# Antibody replacements against a bacterial HEPN domain-containing protein

The binder covers a surface of helices and loops on a bacterial HEPN domain-containing protein, where aromatic and other nonpolar side chains lie among polar and charged ones. The binder is an antibody Fv, numbered sequentially along each chain. All structures and binding outcomes here come from prediction, and none has been measured.

Target sequence: MPDIDAARLFLTAGQRDLQALGNMLDAQAFPLEIFGFHAQQAVEKCLKSRLALAGREIPRSHNIRHLIVLLEEAGITADNLWDLVSLTAFAVQFRYESFEALDDDLDRPALFARIQGLVASCEGLLGE

Starting design: VH: QVQLQQPGAELVKPGASVKLSCKASGYTFTEFNMHWVKQRPGRGLEWIGRIIPAVGAAAYNEKFKSKATLQVDKPSSTAYMQLSSLTSEDSAVYYCAREDIDYSSLFAYWGQGTTLTVSS VL: QAVVTQESALTTSPGETVTLTCRSSTGAVTRGNDPNWVQEKPDHLFTGLIGGTSNRNPGVPARFSGSLIGDKAALTITGGQTEDEAIYFCALVYNGRIVFGGGTKLTVL

Co-folded model of the target and the binder:
């Protein structure tokens, strides 16, 4: 059975993470690990929202690969999501100290736009 | 099968630098963080630092901030640690170890270690 | 700076239960310290056993369990085997930094 209430709760959480990302595009103002954490959380929440809409059990996993596999097992096309699996590296390390300076090569505007598209797709599925 | 492949040994002179490698296979290299660990005989383990391969950013144990530099090469799925201004105190076995987030495991998989000998 | 303390050596027998402990100089060990346990066997063979206090890594035998006991992290080997003779390290996290204990040499006689 689709769980519309759970899907909306996950989407709302993902929208909050997306809003945070939009305010963190300046790499000099915001540490990489904080931006990366919210990026990972936004994607995780969107995938969990889609699993809830498919009536699937929602794992407690932060592993994006695992969530994509579960979507595919539910018959949901996920071919365009595999580029996001590397965000898993940002999960849970944000309970720890900031990473120290090397110039990172993360394109924050591009990643923000990518995640904005994912959130918009989830909004469409819920009639938002 | 996750594997972390390290050279068995390196012999270097005091004052030089060395770049130790850790070639990863059996998983998507950028998905999980990599740690480096030092072991001297009879002295246990010391955590050197952690690198995020997706972006190349690293965090260090304060003791090693002026000694070690962590890097990655994404196309070859290889993590590197450069050690500078080598002294006899740097003679040790050095390991890479990969995290596994689903078990909150900091050191789930280990390389076999590289024995570094700093000798005049 | 935080010091992580383990028993230097313990002896057990096949079939017996043994518990190794991991103490923090800063106070009680909590889940926030993310206790991890690692096994070293001869020829530098390291295996991650436990993460996040109690989560067994894939392929780790069920006789290994992690917990918090009193103010310490603990690794319990229930029904120990001769192959469990090894050095066991715990690691604790403090503000993103990782500190290893000195290691416990477990002898199985």
């Amino acid at each position: 059975m689709p769980d519309i209430d759970a899907a909306r709760l996950f989407l709302t959480a993902g929208q909050r993470d997306l809003q945070a990302l939009g305010n963190m595009l300046d790499a000099q103002a915001f540490p990489l690990e904080i931006f990366g954490f919210h990026a990972q959380q936004a994607v995780e929440k969107c995938l969990k929202s889609r699993l809830a809409l498919a009536g699937r059990e929602i794992p407690r996993s932060h592993n994006i690969r695992h969530l994509i596999v579960l979507l595919e097992e539910a018959g949901i096309t996920a071919d365009n999501l595999w580029d996001l699996v590397s965000l898993t590296a940002f999960a849970v390390q944000f309970r720890y100290e900031s990473f120290e300076a090397l110039d990172d090569d993360l394109d924050r505007p591009a990643l923000f736009a990518r995640i904005q598209g994912l959130v918009a797709s989830c909004e469409g599925l819920l009639g938002e | 099968q996750v594997q972390l492949q390290q050279p068995g040994a390196e012999l270097v002179k005091p004052g030089a630098s060395v770049k130790l490698s850790c070639k990863a296979s059996g998983y998507t290299f950028t998905e999980f963080n990599m740690h480096w660990v030092k072991q001297r005989p009879g002295r246990g383990l010391e955590w050197i630092g952690r690198i995020i391969p997706a972006v190349g950013a690293a965090a260090y144990n304060e003791k090693f901030k002026s000694k070690a530099t962590l890097q990655v090469d994404k196309p070859s799925s290889t993590a590197y640690m450069q050690l500078s201004s080598l002294t006899s105190e740097d003679s040790a076995v050095y390991y890479c170890a990969r995290e596994d987030i689903d078990y909150s495991s900091l050191f789930a998989y280990w390389g076999q270690g590289t024995t570094l000998t700093v000798s005049s | 700076q935080a010091v992580v303390t383990q028993e230097s050596a313990l002896t057990t027998s096949p079939g017996e239960t043994v518990t190794l402990t991991c103490r923090s100089s800063t106070g009680a060990v909590t889940r926030g310290n993310d206790p991890n346990w690692v096994q070293e066997k001869p020829d530098h063979l390291f295996t991650g056993l436990i993460g996040g206090t109690s989560n067994r890594n894939p392929g780790v035998p069920a006789r290994f369990s992690g917990s918090l006991i009193g103010d310490k992290a603990a690794l319990t080997i229930t029904g120990g085997q001769t192959e469990d003779e090894a050095i066991y390290f715990c690691a604790l996290v403090y503000n993103g930094r990782i500190v290893f204990g000195g290691g416990t040499k477990l002898t199985v006689l």

At the start, heavy CDR-H1 meets target Arg65, Val85, Ser86 and Ala89. CDR-H2 covers a nonpolar patch around target Phe90 and Phe99, while CDR-H3 reaches target Ser61, Asn63, Ala91 and Val92.

## Heavy Val55→Ile, heavy Ala58→Thr and light Val93→Leu

Heavy Val55 rests against target Leu32, Phe90 and Leu106, and heavy Ala58 shares a backbone hydrogen bond with target Glu100. Light Val93 has no stable contact. The mutant's predicted grip on the target loosens sharply, and no reliable pose emerges. Isoleucine may crowd the nonpolar patch, but the replacements cannot be judged separately.

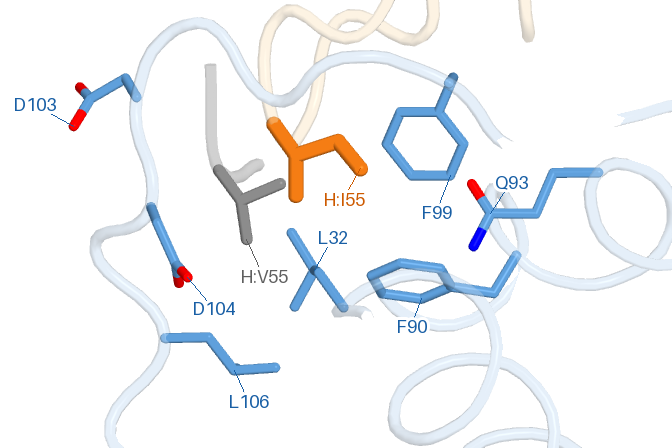
Heavy Val55→Ile near target Leu32, Phe90 and Leu106, with the old side chain gray, the new one orange and target residues blue. These views use one predicted model apiece and draw its polar contacts as dashes; the text follows the consensus of the predictions, so the two can differ.

## Heavy Phe32→Asp, heavy Ile52→Asp and light Asn95→Gln

Heavy Ile52 lies against target Phe90 and Phe99. Heavy Phe32 grazes target Asn63, Thr88 and Ala89, and light Asn95 grazes target Tyr96 and Glu97. The combination is predicted to be a major setback, with no convincing placement. One plausible cause is the cost of burying a carboxylate against aromatic rings.

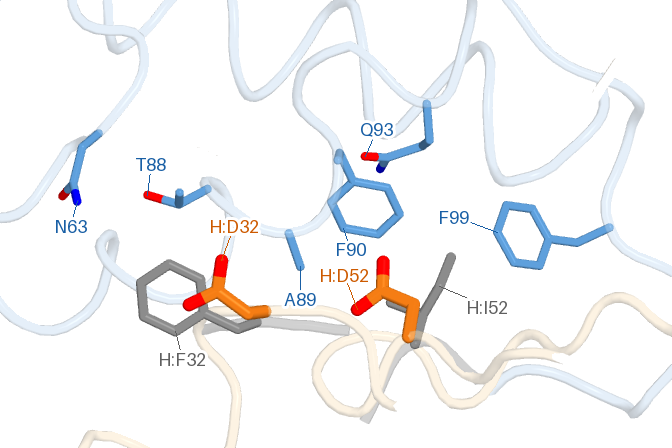
Heavy Ile52→Asp and Phe32→Asp, overlaid on the earlier pose, near target Thr88, Phe90 and Phe99.

## Heavy Ala54→Asn, heavy Ala57→Pro and light Arg31→Asp

Heavy Ala54 just reaches target Ser86 and Asp105, heavy Ala57 contacts target Phe99, and light Arg31 has no lasting partner. With these replacements, modelled binding gets much worse and the pose becomes uncertain. Proline could distort the CDR-H2 backbone, though the other changes may contribute.

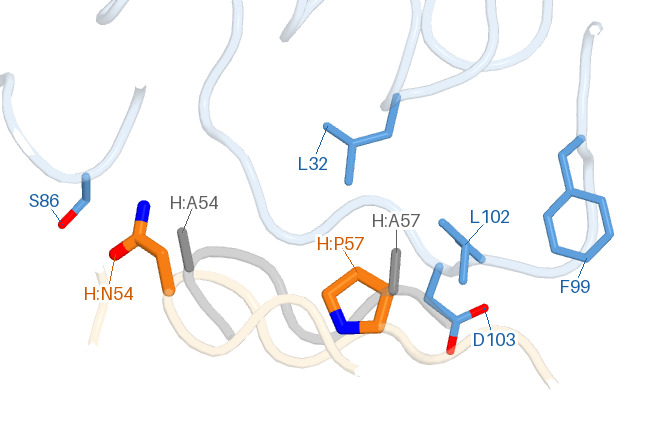
Heavy Ala57→Pro and Ala54→Asn near target Leu32, Ser86 and Phe99.

## Heavy Ala57→Phe

Heavy Ala57 offers target Phe99 only a methyl group. When phenylalanine is introduced here, predicted binding declines steeply. No dependable complex forms, perhaps because the rigid ring lacks room. The starting design remains the best design so far.

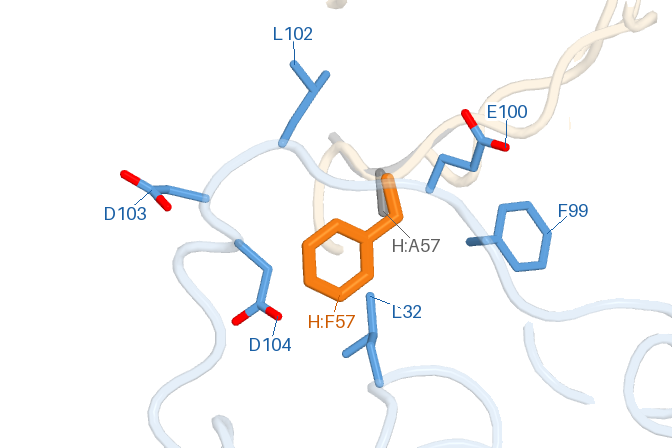
Heavy Ala57→Phe, overlaid on the earlier pose, near target Leu32, Phe99 and Glu100.

## Heavy Ala54→Phe

Heavy Ala54, in CDR-H2, only brushes target Ser86 and Asp105. The computed verdict on phenylalanine is a gain, and it is carried forward. The ring settles against target Ser86 and Phe90, and heavy Asn33 gains packing against target Ala89. The larger side chain probably covers nonpolar surface that alanine leaves exposed.

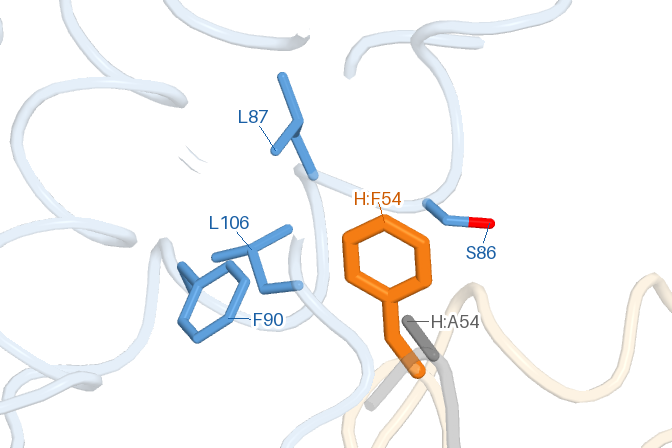
Heavy Ala54→Phe near target Ser86, Phe90 and Leu106.

## Heavy Ala57→Ile

In the best design so far, heavy Ala57 contacts target Phe99 and Ala101. The isoleucine mutant's predicted grip neither tightens nor loosens, so alanine stays. Isoleucine additionally reaches target Leu32 and Glu100, and heavy Tyr60 also meets that glutamate. The cost of fitting a branched side chain may cancel the extra packing.

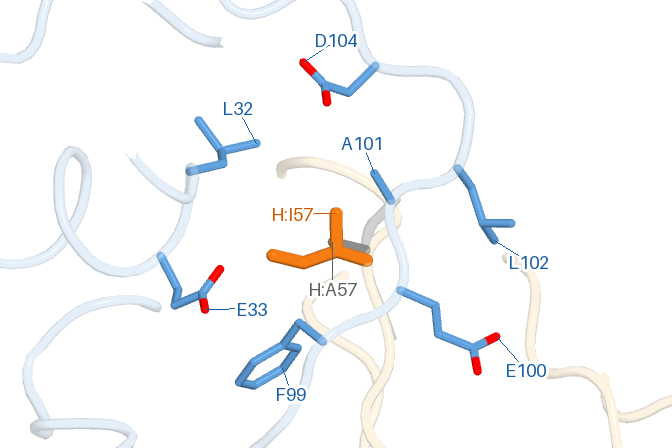
Heavy Ala57→Ile near target Leu32, Phe99, Glu100 and Ala101.

## Heavy Thr28→Ser

Heavy Thr28, in CDR-H1, hydrogen-bonds to target Arg65. Serine is likely a wash for predicted binding and is not kept. It retains a hydroxyl but only skims the arginine, which suggests that this hydrogen bond contributes little.

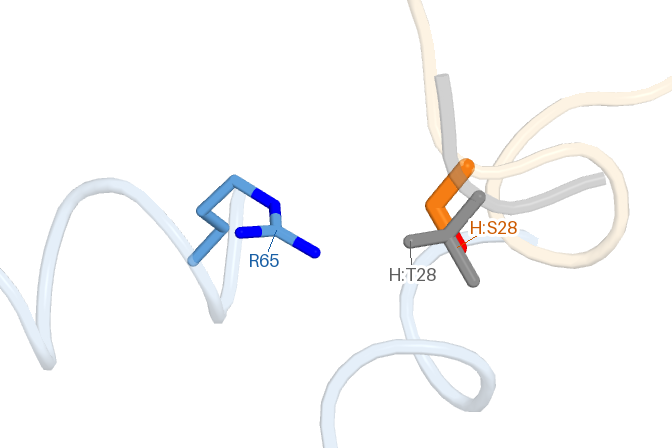
Heavy Thr28→Ser beside target Arg65.

## Heavy Ala57→Tyr

Heavy Ala57 still sits against target Phe99 and Ala101. When it comes to tyrosine, modelled binding gets worse. The ring adds contacts with target Leu32, Glu33 and Glu100, and the residue hydrogen-bonds to target Glu33 and the Phe99 backbone. However, heavy Ile52 loses target Phe94 and Phe99, and heavy Arg50 loses its salt bridge to target Glu97. An aromatic ring here seems to displace its neighbours, and the hydrogen bonds may explain why tyrosine fares less badly than phenylalanine.

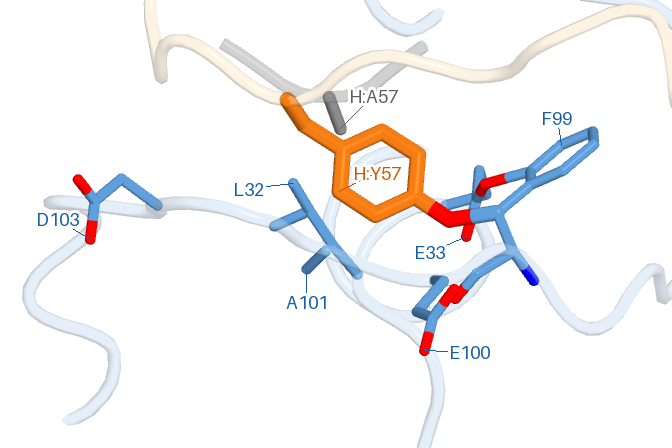
Heavy Ala57→Tyr near target Leu32, Glu33 and Phe99.

## Heavy Thr30→Tyr, Phe54→Leu and Val55→Ala

Heavy Thr30 hydrogen-bonds to target Ser86, heavy Phe54 covers target Ser86 and Phe90, and heavy Val55 meets target Leu32, Phe90 and Leu106. When these replacements enter the best design so far, predicted binding declines severely, leaving no trustworthy pose. Shrinking both nonpolar residues may uncover target Phe90, and tyrosine may not fit where threonine does.

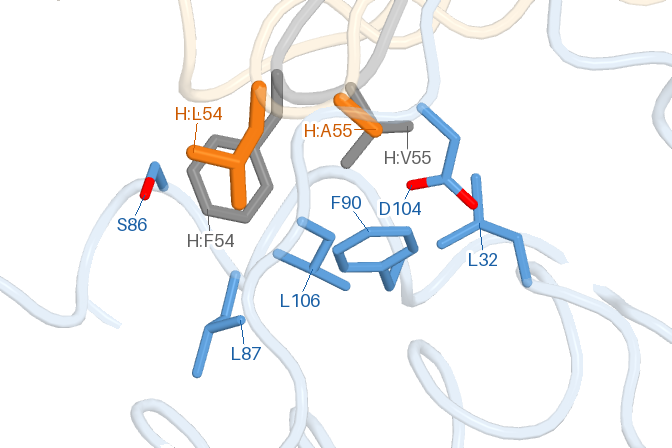
Heavy Val55→Ala and Phe54→Leu near target Ser86, Phe90 and Leu106.

## Heavy Ile52→Gly

Heavy Ile52 nestles among target Phe90, Phe94 and Phe99. The computed verdict on glycine is a large loss, with no credible pose. Removing the side chain probably leaves a cavity among the rings and makes the loop more flexible. A need for nonpolar bulk also fits the earlier mutant carrying aspartate here.

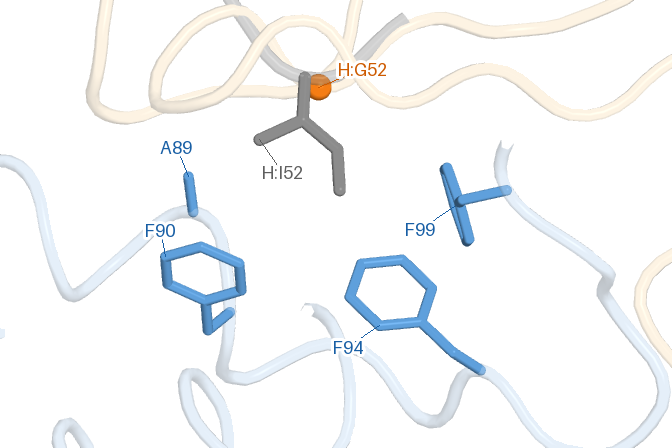
Heavy Ile52→Gly, overlaid on the earlier pose, near target Phe90, Phe94 and Phe99.

## Heavy Thr28→Ile, heavy Glu99→Ala and light Gly96→Asp

Heavy Thr28 hydrogen-bonds to target Arg65, heavy Glu99 grazes target Val92, and light Gly96 brushes target Tyr96 and Glu97. The mutant's predicted grip loosens greatly, and its placement is unresolved. Aspartate might repel target Glu97. The threonine's hydrogen bond alone is a poor explanation, since serine gives it up harmlessly.

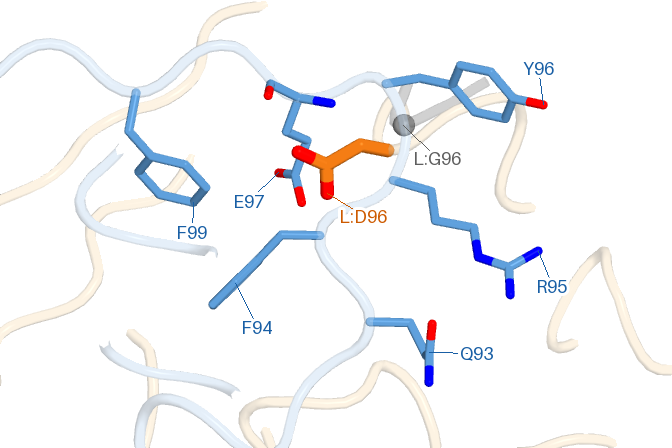
Light Gly96→Asp, overlaid on the earlier pose, near target Arg95, Tyr96 and Glu97.

## Heavy Ile101→Val

Heavy Ile101, in CDR-H3, leans on target Ala91 and Val92. Valine is predicted to be an improvement and joins heavy Phe54 in the best design so far. It contacts target Thr88 and Ala91. Neighbouring heavy Asp102 trades its hydrogen bond to target Asn63 for one to the target His62 backbone and packs against target Ser61, while heavy Gln71 loses target Leu102. The shorter side chain may let the loop seat more comfortably.

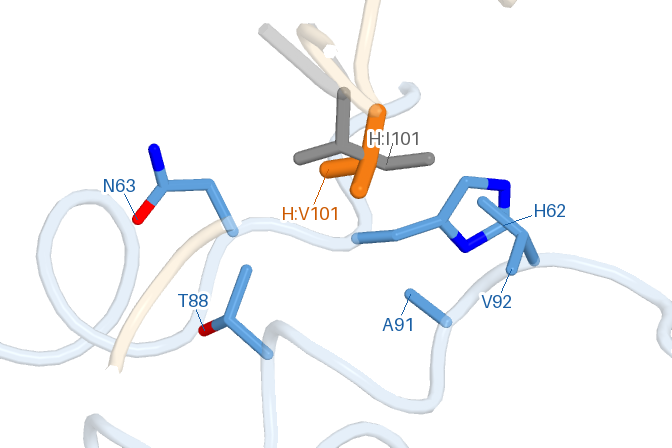
Heavy Ile101→Val near target His62, Thr88, Ala91 and Val92.

## Light Pro35→Ala, Val93→Ile and Gly96→Asn

Light Pro35 and Val93 have no regular target partner, while light Gly96 skims target Tyr96 and Glu97. For this mutant, modelled binding stays about where it is, and nothing is adopted. Light Ile93 grazes target Tyr96, and light Asn96 grazes target Arg95 and Tyr96, probably too faintly to matter.

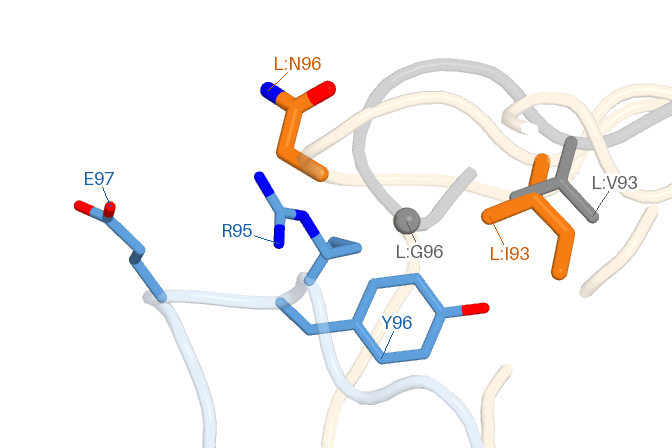
Light Gly96→Asn and Val93→Ile near target Arg95, Tyr96 and Glu97.

## Heavy Glu31→Tyr

Heavy Glu31 forms a salt bridge with target Arg65, rests on target Val85 and shares a backbone hydrogen bond with target Ala89. When tyrosine takes its place, predicted binding declines sharply, and no reliable pose remains. A bulky neutral ring cannot replace the charge pair, which probably anchors CDR-H1.

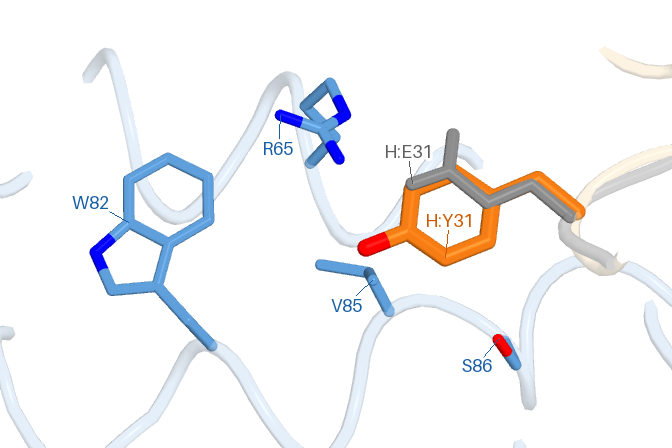
Heavy Glu31→Tyr, overlaid on the earlier pose, near target Arg65, Trp82 and Val85.

## Heavy Glu31→Tyr, Phe54→Leu and Asp102→Tyr

Heavy Glu31 pairs with target Arg65, and heavy Phe54 now covers target Ser86, Phe90 and Leu106. Heavy Asp102 hydrogen-bonds to target Ser61 and the His62 backbone. The computed verdict is a large loss, without a settled pose. Heavy Glu31→Tyr does comparable harm alone, so little can be inferred about the other replacements.

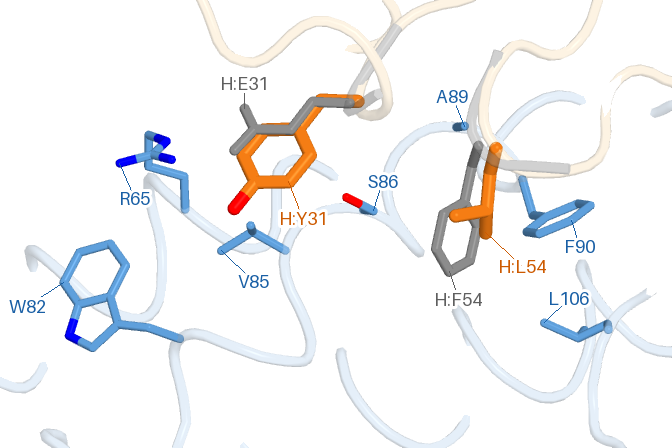
Heavy Glu31→Tyr and Phe54→Leu, overlaid on the earlier pose, near target Arg65, Ser86 and Phe90.

## Heavy Glu99→Val, heavy Val101→Gln and light Gly96→Phe

Heavy Val101 contacts target Thr88 and Ala91. Heavy Glu99 just reaches target Val92, as light Gly96 does target Tyr96 and Glu97. The mutant's predicted grip loosens drastically, and the binder shifts. Heavy Gln101 meets target Thr88, Ala89 and Gln93, light Phe96 lies against target Val92 and Tyr96, and heavy Val99 holds no contact. Hydrogen bonds from heavy Glu31 and Asn33 to target Ala89 disappear, as does that from heavy Thr28 to target Arg65. The new contacts apparently cannot offset the disturbance to CDR-H1.

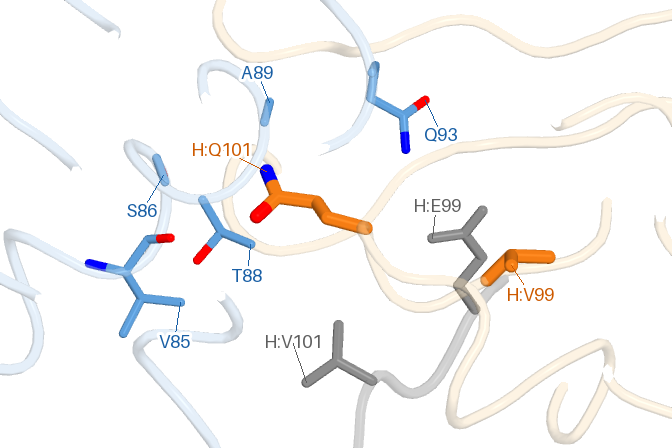
Heavy Val101→Gln and Glu99→Val near target Thr88, Ala89 and Gln93, with the old binder overlaid on the new pose.

## Heavy Phe29→Leu, light Arg31→Thr and light Asp34→Tyr

None of these CDR-H1 and CDR-L1 residues consistently touches the target. The combination is predicted to be an improvement and is kept whole. Light Tyr34 packs against target Gln93 and Phe94 and hydrogen-bonds to that glutamine's backbone, while the other new residues stay out of contact. Target Phe94 exchanges heavy Arg50 and Ile52 for heavy Leu106 and light Val93. Heavy Glu31 gains packing against target Arg65, and heavy Arg50 loses its salt bridge to target Glu97. The tyrosine plausibly helps enclose target Phe94, but no mutant isolates its effect.

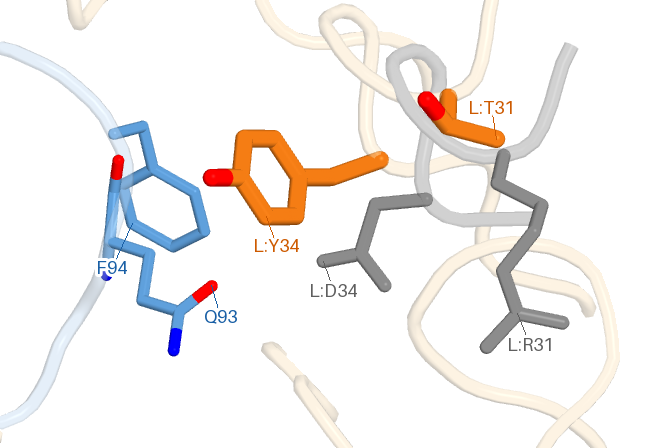
Light Asp34→Tyr and Arg31→Thr with target Gln93 and Phe94.

## The resulting design

The best design overall carries heavy Phe29→Leu, Ala54→Phe and Ile101→Val, with light Arg31→Thr and Asp34→Tyr. It is predicted to bind far better than the starting design, and its interface is modelled with confidence.

Final design: VH: QVQLQQPGAELVKPGASVKLSCKASGYTLTEFNMHWVKQRPGRGLEWIGRIIPFVGAAAYNEKFKSKATLQVDKPSSTAYMQLSSLTSEDSAVYYCAREDVDYSSLFAYWGQGTTLTVSS VL: QAVVTQESALTTSPGETVTLTCRSSTGAVTTGNYPNWVQEKPDHLFTGLIGGTSNRNPGVPARFSGSLIGDKAALTITGGQTEDEAIYFCALVYNGRIVFGGGTKLTVL

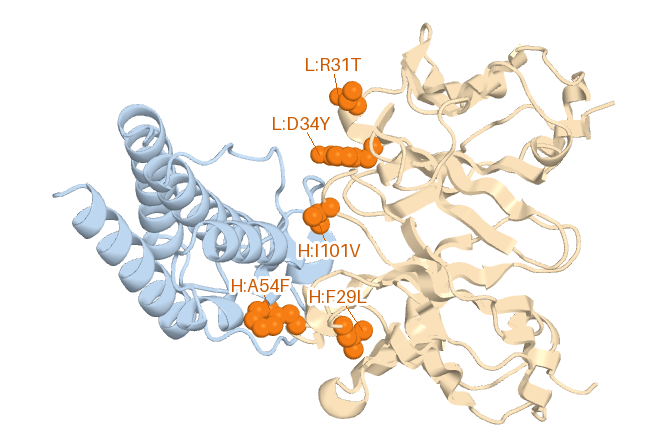
The whole final complex, with the target pale blue, the binder pale orange and side chains that differ from the start as orange spheres.

## What this target wants from a binder

The predictions favor nonpolar cover for target Phe90 and Phe99, supplied by heavy Ile52, an aromatic ring at heavy 54 and a small residue at heavy 57. They also favor an acidic residue at heavy 31, facing target Arg65. In CDR-H3, valine is preferred to isoleucine at heavy 101, beside heavy Asp102 and its hydrogen bonds to target Ser61 and His62. Tyrosine at light 34 appears to suit target Gln93 and Phe94, although that evidence comes from a combined mutant.

The predictions argue against aromatic rings at heavy 57, removing the side chain at heavy 52, and tyrosine at heavy 31. Extra contacts are not expected to help when they pull heavy Ile52 off target Phe99 or break the hydrogen bonds between CDR-H1 and target Ala89.